Scientist: The target is the arsenic resistance operon repressor ArsR from Actinomycetes: MVREPLGEEAAAELARMFKALSDPVRLRLLSLIASYEGGEACVCDLTGPFDVSQPTISHHLKVLREAGLVGSERRGTWVYYWVLPAALAKLSALLQAGAVPAGAVPAGAGAVPAEAGA

The starting design is a 94-residue minibinder: SGELSEEEFRAKEAQLKKDAKELKKRAMKAVKKHKATGSPNWKAKAKKKAKNMLDGFFGQAKEEFEDSKEMNEVVKELHPKLLEEILKEIEALN

The predicted pose of the binder on its target:
């Protein structure tokens, strides 16, 4: 079955996610949040490992949230963040669409060079 | 109104102080993890980690309460007091 190209809305949504992830601190924040048991982290957990100011971390978290990559919730004075699984699934599906699965290219079919000029 | 009633202020103040006590426990747990590494500069690393954790928590609290002068004063007093307590406890560890 031939996979369909991205529609306009899906491309815009994914582009916003990639734009939000085009920063090393935001990539590290996303990875850090995802690494916590239970799938969520408080702000204090997220500012502890970084040498940047809390307002800078708060800004980065806002960018991730506005891009649809993380959710957040206030619990008392605590604010917790978690990665949105649907967002990760969309990014993963796009990246896998361009990948050749391991073992999917038989030696005689895809591993054989195409005829030049054929 | 936008102003907190006396009851609302007392409830929010109590919640903030309760959460700050838990924050201290979390910070000291992280401190003990740094101590366990045996690194010669573990105290400096632990103090930096604890400061960053408190900055995160109280920075978020300050944003939440920016429209309440009463709560802002509580945050401004509590943050440095808690940090001083933690730094003293780190320095006292062998």
């Amino acid at each position: 079955m031939v996979r369909e190209p991205l529609g306009e809305e899906a491309a815009a949504e994914l582009a916003r996610m990639f734009k939000a992830l085009s920063d090393p601190v935001r990539l590290r924040l996303l990875s850090l949040i995802a690494s916590y048991e239970g799938g969520e982290a408080c702000v204090c957990d997220l500012t502890g490992p970084f040498d940047v100011s809390q307002p800078t971390i708060s800004h980065h978290l806002k960018v991730l949230r506005e891009a649809g990559l993380v959710g957040s919730e206030r619990r008392g004075t605590w604010v917790y963040y978690w990665v949105l699984p649907a967002a990760l699934a969309k990014l993963s599906a796009l990246l896998q669409a361009g990948a050749v699965p391991a073992g999917a290219v038989p030696a005689g079919a895809g591993a054989v060079p195409a005829e030049a000029g054929a | 109104s936008g102003e907190l009633s006396e009851e609302e202020f007392r409830a929010k103040e109590a919640q903030l102080k309760k959460d700050a006590k838990e924050l201290k426990k979390r910070a000291m747990k992280a401190v003990k993890k740094h101590k366990a590494t045996g690194s010669p500069n573990w105290k400096a690393k632990a103090k930096k980690k604890a400061k960053n954790m408190l900055d995160g928590f109280f920075g978020q609290a300050k944003e939440e309460f920016e429209d309440s002068k009463e709560m802002n004063e509580v945050v401004k007093e509590l943050h440095p007091k808690l940090l001083e307590e933690i730094l003293k406890e780190i320095e006292a560890l062998n």

Colleague: Structures and outcomes here are computed rather than measured, with each effect drawn from comparing modelled interfaces.

Scientist: Is serine in place of the binder's Lys62 bad news for binding?

Colleague: Neither good nor bad, by the prediction. Neither side chain keeps up a contact with the target, which probably explains the indifference. The binder's neighbouring Glu63 gains a hydrogen bond to the target's Gln54, to no clear benefit. The starting design remains the current lead.

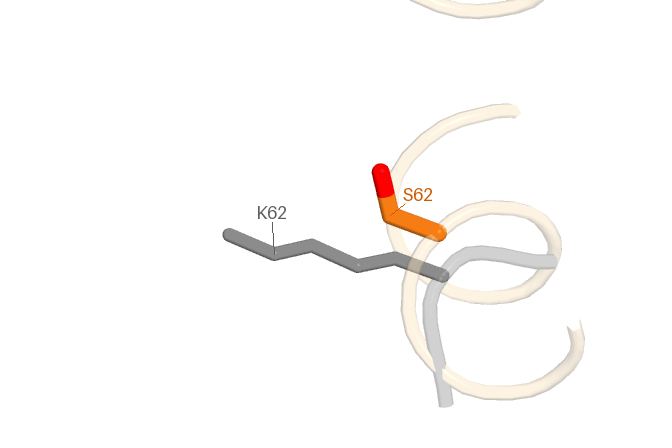
Serine in place of binder Lys62, old side chain gray and new orange, with no target residue (blue in other close-ups) near enough to draw. Only one of the repeated predictions is pictured each time, with dashes for its possible hydrogen bonds; the text goes by what most predictions agree on, which may be fewer bonds.

Scientist: Is histidine in place of the binder's Glu63 expected to enhance or reduce affinity?

Colleague: It is expected to reduce it sharply. Glu63, on the second helix, only grazes the target's Gln54 and Ser58, yet the mutant has no reliable bound position. The ring may fit poorly here, but such light contacts don't explain so large a loss.

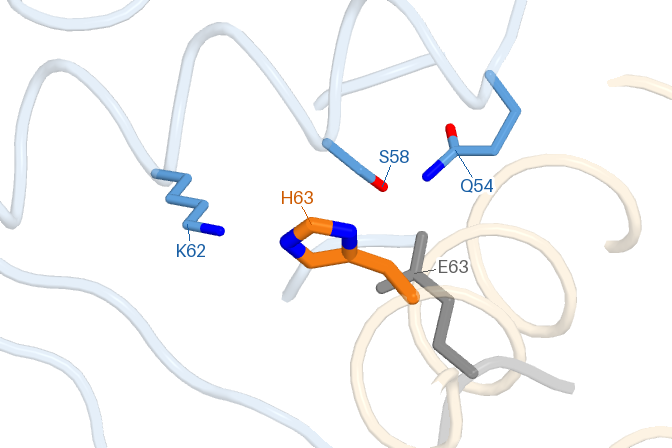
Histidine in place of binder Glu63, with target Gln54, Ser58 and Lys62.

Scientist: Would glutamine in place of the binder's Glu64 hurt its grip?

Colleague: No, the predicted grip improves. Both side chains rest against Arg74, on a strand of the target. Removing a negative charge beside an arginine is not an obvious gain, and that shared contact doesn't account for it. This mutant becomes the current lead.

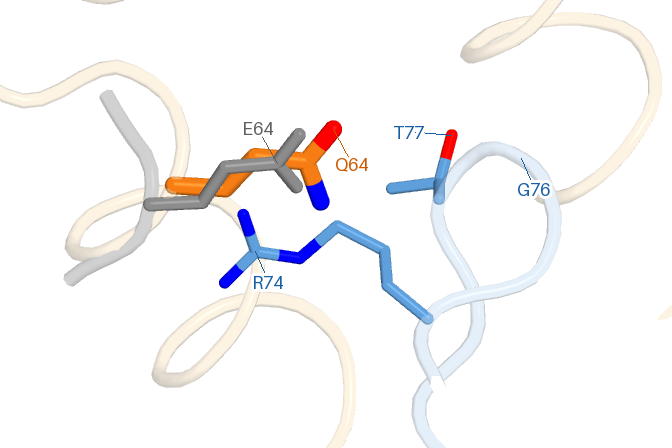
Glutamine in place of binder Glu64, with target Arg74, Gly76 and Thr77.

Scientist: Can proline in place of the binder's Asp19 be regarded as beneficial?

Colleague: No, it is predicted to be highly detrimental. From the first helix, Asp19 lies against the target's Thr77 and Trp78 and hydrogen-bonds to both, including the backbone of Thr77. With proline, no convincing complex emerges. Proline cannot make those bonds and tends to disrupt helices, and either could be responsible.

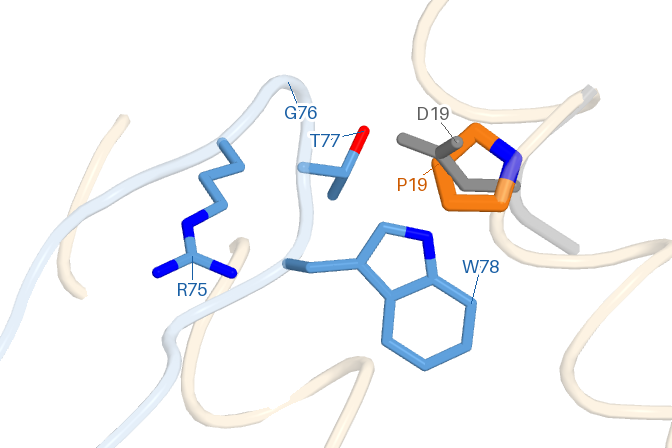
Proline in place of binder Asp19, laid onto the earlier design's pose, with target Arg75, Gly76, Thr77 and Trp78.

Scientist: Is glutamine in place of the binder's Leu23 bad news?

Colleague: Yes, very bad news for predicted binding. Leu23, a turn along from Asp19, nestles against the target's Cys44 and Trp78. With glutamine, the binder's placement becomes uncertain. A polar amide is probably a poor partner for that largely nonpolar patch.

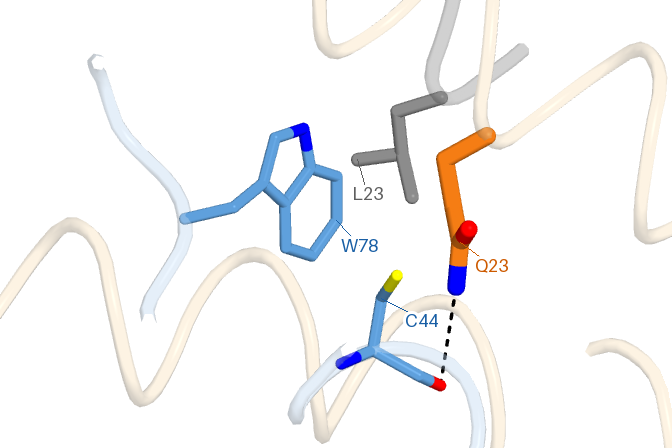
Glutamine in place of binder Leu23, with target Cys44 and Trp78.

Scientist: Should phenylalanine in place of that same Leu23 raise or lower affinity?

Colleague: It is expected to lower it greatly. Again no dependable pose replaces leucine's fit against the target's Cys44 and Trp78. With both a polar and a larger aromatic side chain faring badly, the site seems to need leucine's size and shape as well as its hydrophobicity. Leu23 stays.

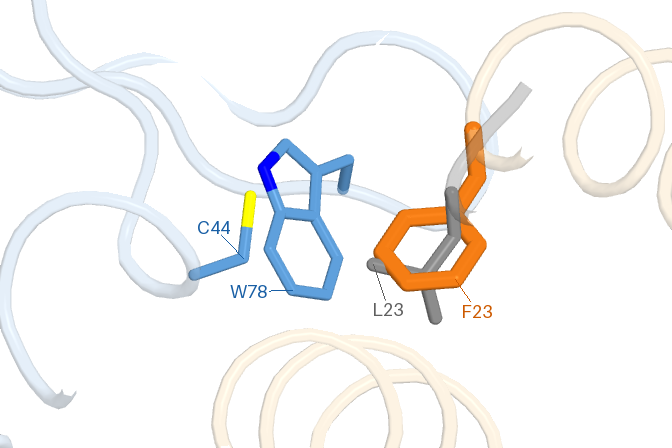
Phenylalanine in place of binder Leu23, with target Cys44 and Trp78.

Scientist: Would asparagine in place of the binder's Arg26 loosen its hold?

Colleague: Yes, modelled binding is far weaker. Arg26 reaches from the first helix to lie against the target's Trp78 and hydrogen-bond to its Tyr80. The mutant cannot be placed with confidence. Asparagine is polar too, but probably too short to serve both aromatic residues.

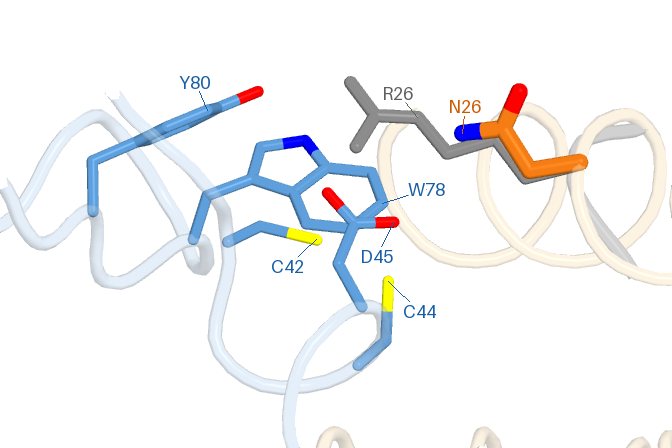
Asparagine in place of binder Arg26, laid onto the earlier design's pose, with target Cys42, Cys44, Asp45, Trp78 and Tyr80.

Scientist: Does leucine in place of the binder's Asn52 benefit engagement of the target?

Colleague: No, it is predicted to be inconsequential. At this second-helix position, leucine keeps the backbone hydrogen bond to the target's Thr47 and the packing against its Gly48, but gives up a bond to the backbone of its Phe50. Binder Lys49 also loses touch with target Gly48, and binder Met53 with target Cys44. The retained contacts may be enough, but the current lead keeps Asn52.

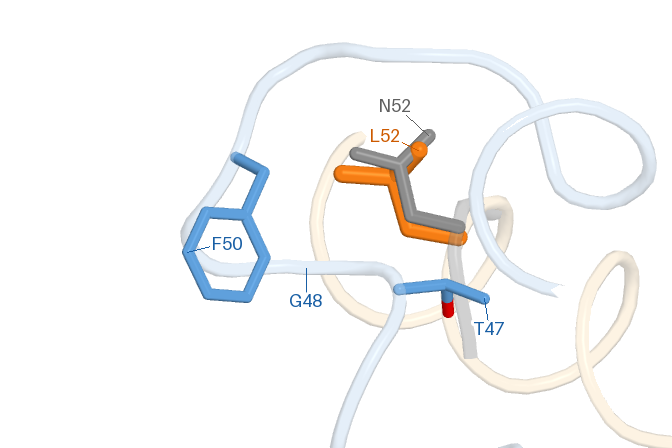
Leucine in place of binder Asn52, with target Thr47, Gly48 and Phe50.

Scientist: Does tyrosine in place of the binder's Lys49 spell bad news?

Colleague: No, the prediction is good news. Lysine, on the second helix, meets only the target's Gly48, whereas tyrosine also covers the target's Pro49. Aromatic rings sit well against proline and the exposed backbone at glycine, which plausibly explains the gain. This mutant becomes the current lead, carrying Tyr49 and Gln64.

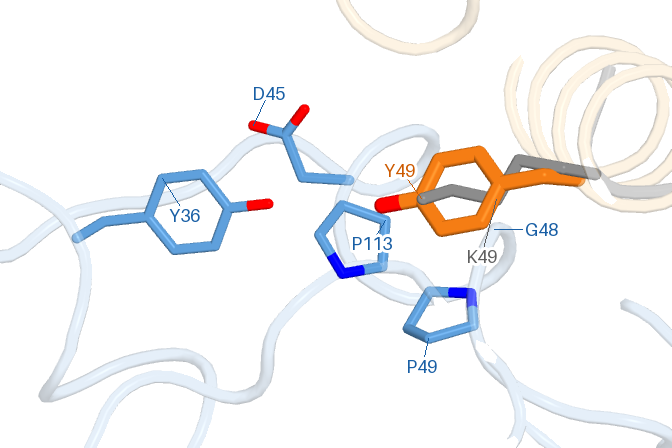
Tyrosine in place of binder Lys49, with target Tyr36, Asp45, Gly48, Pro49 and Pro113.

Scientist: Is serine in place of the binder's Asn52 likely to be affinity-enhancing or affinity-reducing?

Colleague: It is expected to be reducing. In the current lead, Asn52 hydrogen-bonds to the backbones of the target's Gly48 and Phe50 and presses against that glycine. Serine retains only the bond from its own backbone to target Thr47. Since leucine is tolerated in the earlier lead, the trouble may be lost bulk more than lost hydrogen bonds.

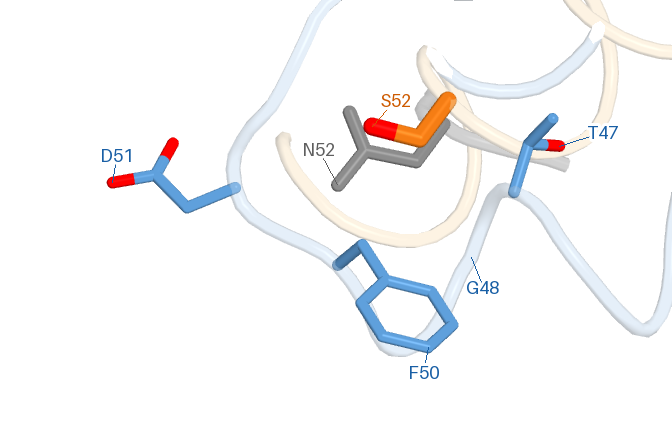
Serine in place of binder Asn52, with target Thr47, Gly48, Phe50 and Asp51.

Scientist: Would glutamine in place of the binder's Glu63 weaken the grip?

Colleague: No, binding is predicted to hold steady. Glutamate just brushes the target's Gln54 and Ser58, and glutamine makes no lasting contact. The charge therefore looks dispensable, suggesting that histidine's penalty comes from something particular to its ring. The current lead keeps Glu63.

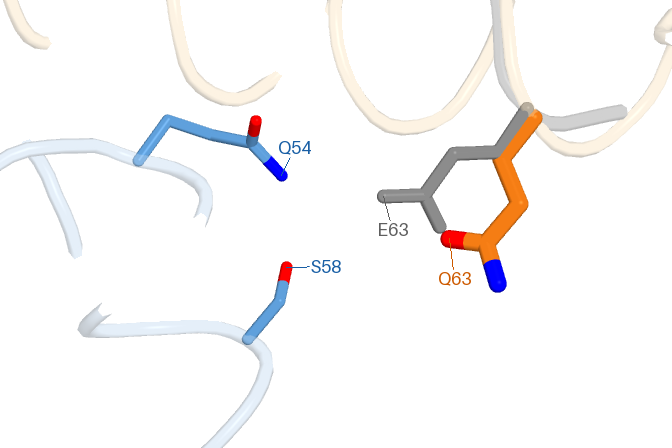
Glutamine in place of binder Glu63, with target Gln54 and Ser58.

Scientist: Can leucine in place of the binder's Phe57 count as beneficial?

Colleague: No, it is detrimental to computed binding. Both side chains reach from the second helix to the target's Thr77 and Trp78, but leucine probably covers them less fully than an aromatic ring. The mutant adds a salt bridge from binder Arg26 to target Asp45 and a hydrogen bond from binder Gln64 to target Arg74, yet still falls behind.

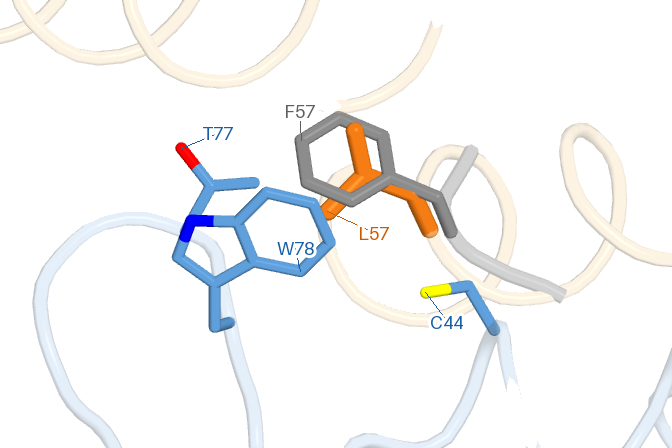
Leucine in place of binder Phe57, with target Cys44, Thr77 and Trp78.

Scientist: Is arginine in place of the binder's Asp19 bad news for the interaction?

Colleague: Yes, the predicted loss is severe. Aspartate's hydrogen bonds to the target's Thr77 and Trp78 give way to an ill-defined complex. Arginine suits helices, but it is long, positive and a hydrogen-bond donor. Taken with proline, it suggests that this spot needs a short acceptor.

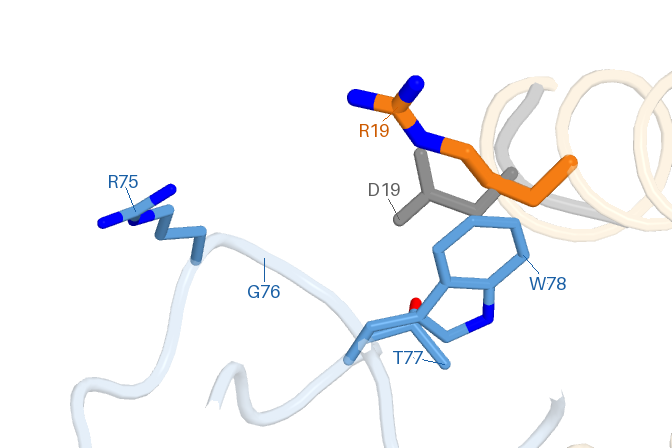
Arginine in place of binder Asp19, with target Arg75, Gly76, Thr77 and Trp78.

Scientist: Is glutamate in place of the binder's Asn41 expected to increase or decrease affinity?

Colleague: It is expected to do neither. The position lies in a loop, where neither residue consistently meets the target. Elsewhere, binder Lys12 comes near the similarly positive target Arg74, without evident cost. The current lead is unchanged.

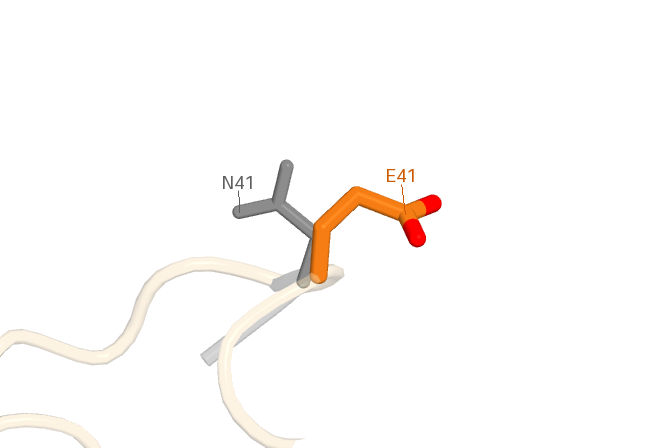
Glutamate in place of binder Asn41, with no target residue close enough to draw.

Scientist: Would asparagine in place of the binder's Gly56 hurt its hold on the target?

Colleague: Yes, predicted binding weakens greatly. Gly56, on the second helix, skims the target's Val43, Thr47 and Gln54. Asparagine presses against the latter two, but binder Tyr49 loses target Pro49, and binder Asn52 loses its packing and hydrogen bond with target Gly48. The added side chain seems to wedge the helix away from those contacts.

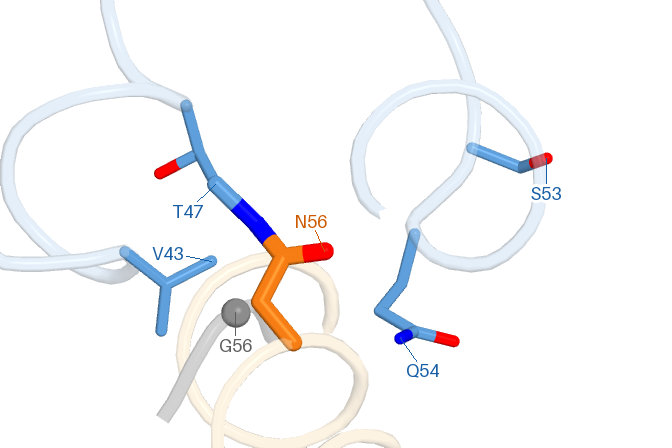
Asparagine in place of binder Gly56, with target Val43, Thr47, Ser53 and Gln54.

Scientist: Can tyrosine in place of that same Gly56 be considered helpful for engagement?

Colleague: No, it is predicted to be very harmful. Where glycine allows a close approach, tyrosine leaves no trustworthy bound arrangement. As with asparagine, the likely reason is lack of room between the helix and the target. Gly56 stays.

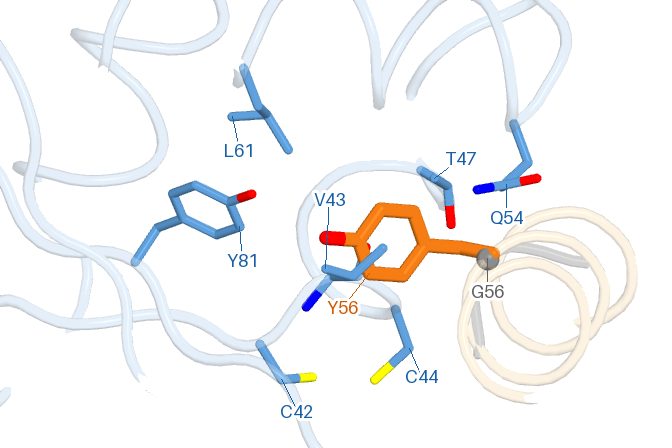
Tyrosine in place of binder Gly56, laid onto the earlier design's pose, with target residues including Val43, Cys44, Thr47 and Gln54.

Scientist: Is glutamine in place of the binder's Tyr49 bad news?

Colleague: Yes, modelled binding is weaker. Like the original lysine, glutamine touches the target's Gly48 but misses its Pro49, supporting the idea that the ring's coverage matters. Binder Arg26 gains a salt bridge to target Asp45, and binder Gln60 and Gln64 gain hydrogen bonds to target Ser58 and Arg74 respectively, but these don't make up the difference.

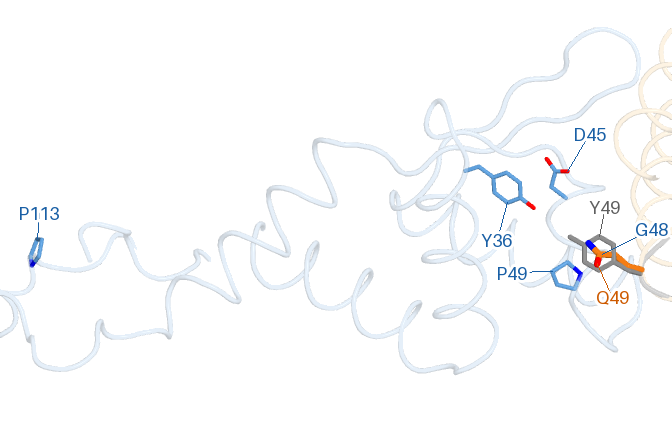
Glutamine in place of binder Tyr49, with target Tyr36, Asp45, Gly48, Pro49 and Pro113.

Scientist: Which design comes out best overall?

Colleague: The one with tyrosine in place of Lys49 and glutamine in place of Glu64: SGELSEEEFRAKEAQLKKDAKELKKRAMKAVKKHKATGSPNWKAKAKKYAKNMLDGFFGQAKEQFEDSKEMNEVVKELHPKLLEEILKEIEALN

It is predicted to bind far better than the starting design, with a confidently modelled interface. In this complex, binder Gln64 lies against both Arg74 and Thr77 of the target and hydrogen-bonds to the latter's backbone, which may help explain its advantage.

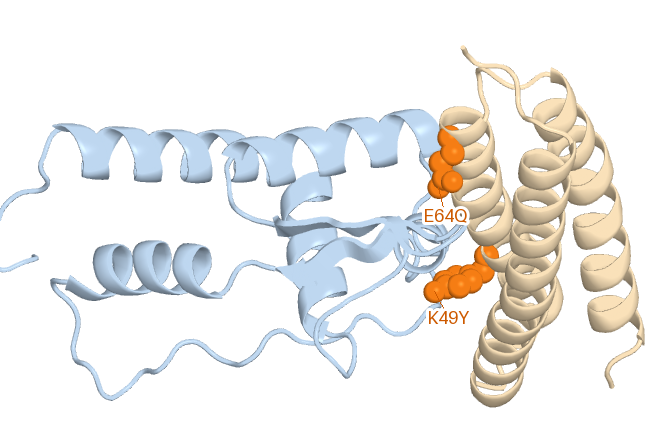
The whole final complex, target pale blue and binder pale orange, with the binder's changed side chains, Tyr49 and Gln64, as orange spheres.

Scientist: So what does this target want from a binder?

Colleague: The predictions favor two helices gathered around the target's Thr77, Trp78 and Cys44. On the binder's first helix, that means a short hydrogen-bond acceptor at Asp19, a snug aliphatic side chain at Leu23, and a long one at Arg26 that reaches target Tyr80. On the second, they favor an aromatic ring at Phe57 and a neutral amide at Gln64.

Along the target's Thr47 to Phe50, they favor the ring of binder Tyr49 and enough bulk at binder position 52 to meet target Gly48, with Gly56 leaving room for a close approach. Binder Lys48 also pairs with target Asp51, and binder Gln60 rests on target Val43 and Val79, though neither is tested by a change.

The binder's positions 41 and 62 look tolerant, and position 63 accepts glutamine but not histidine. The predictions argue against adding bulk at 56, shrinking 52 or 57, giving up the ring at 49, or disturbing 19, 23 and 26. Extra polar contacts elsewhere should not be counted on to repay a poorer fit.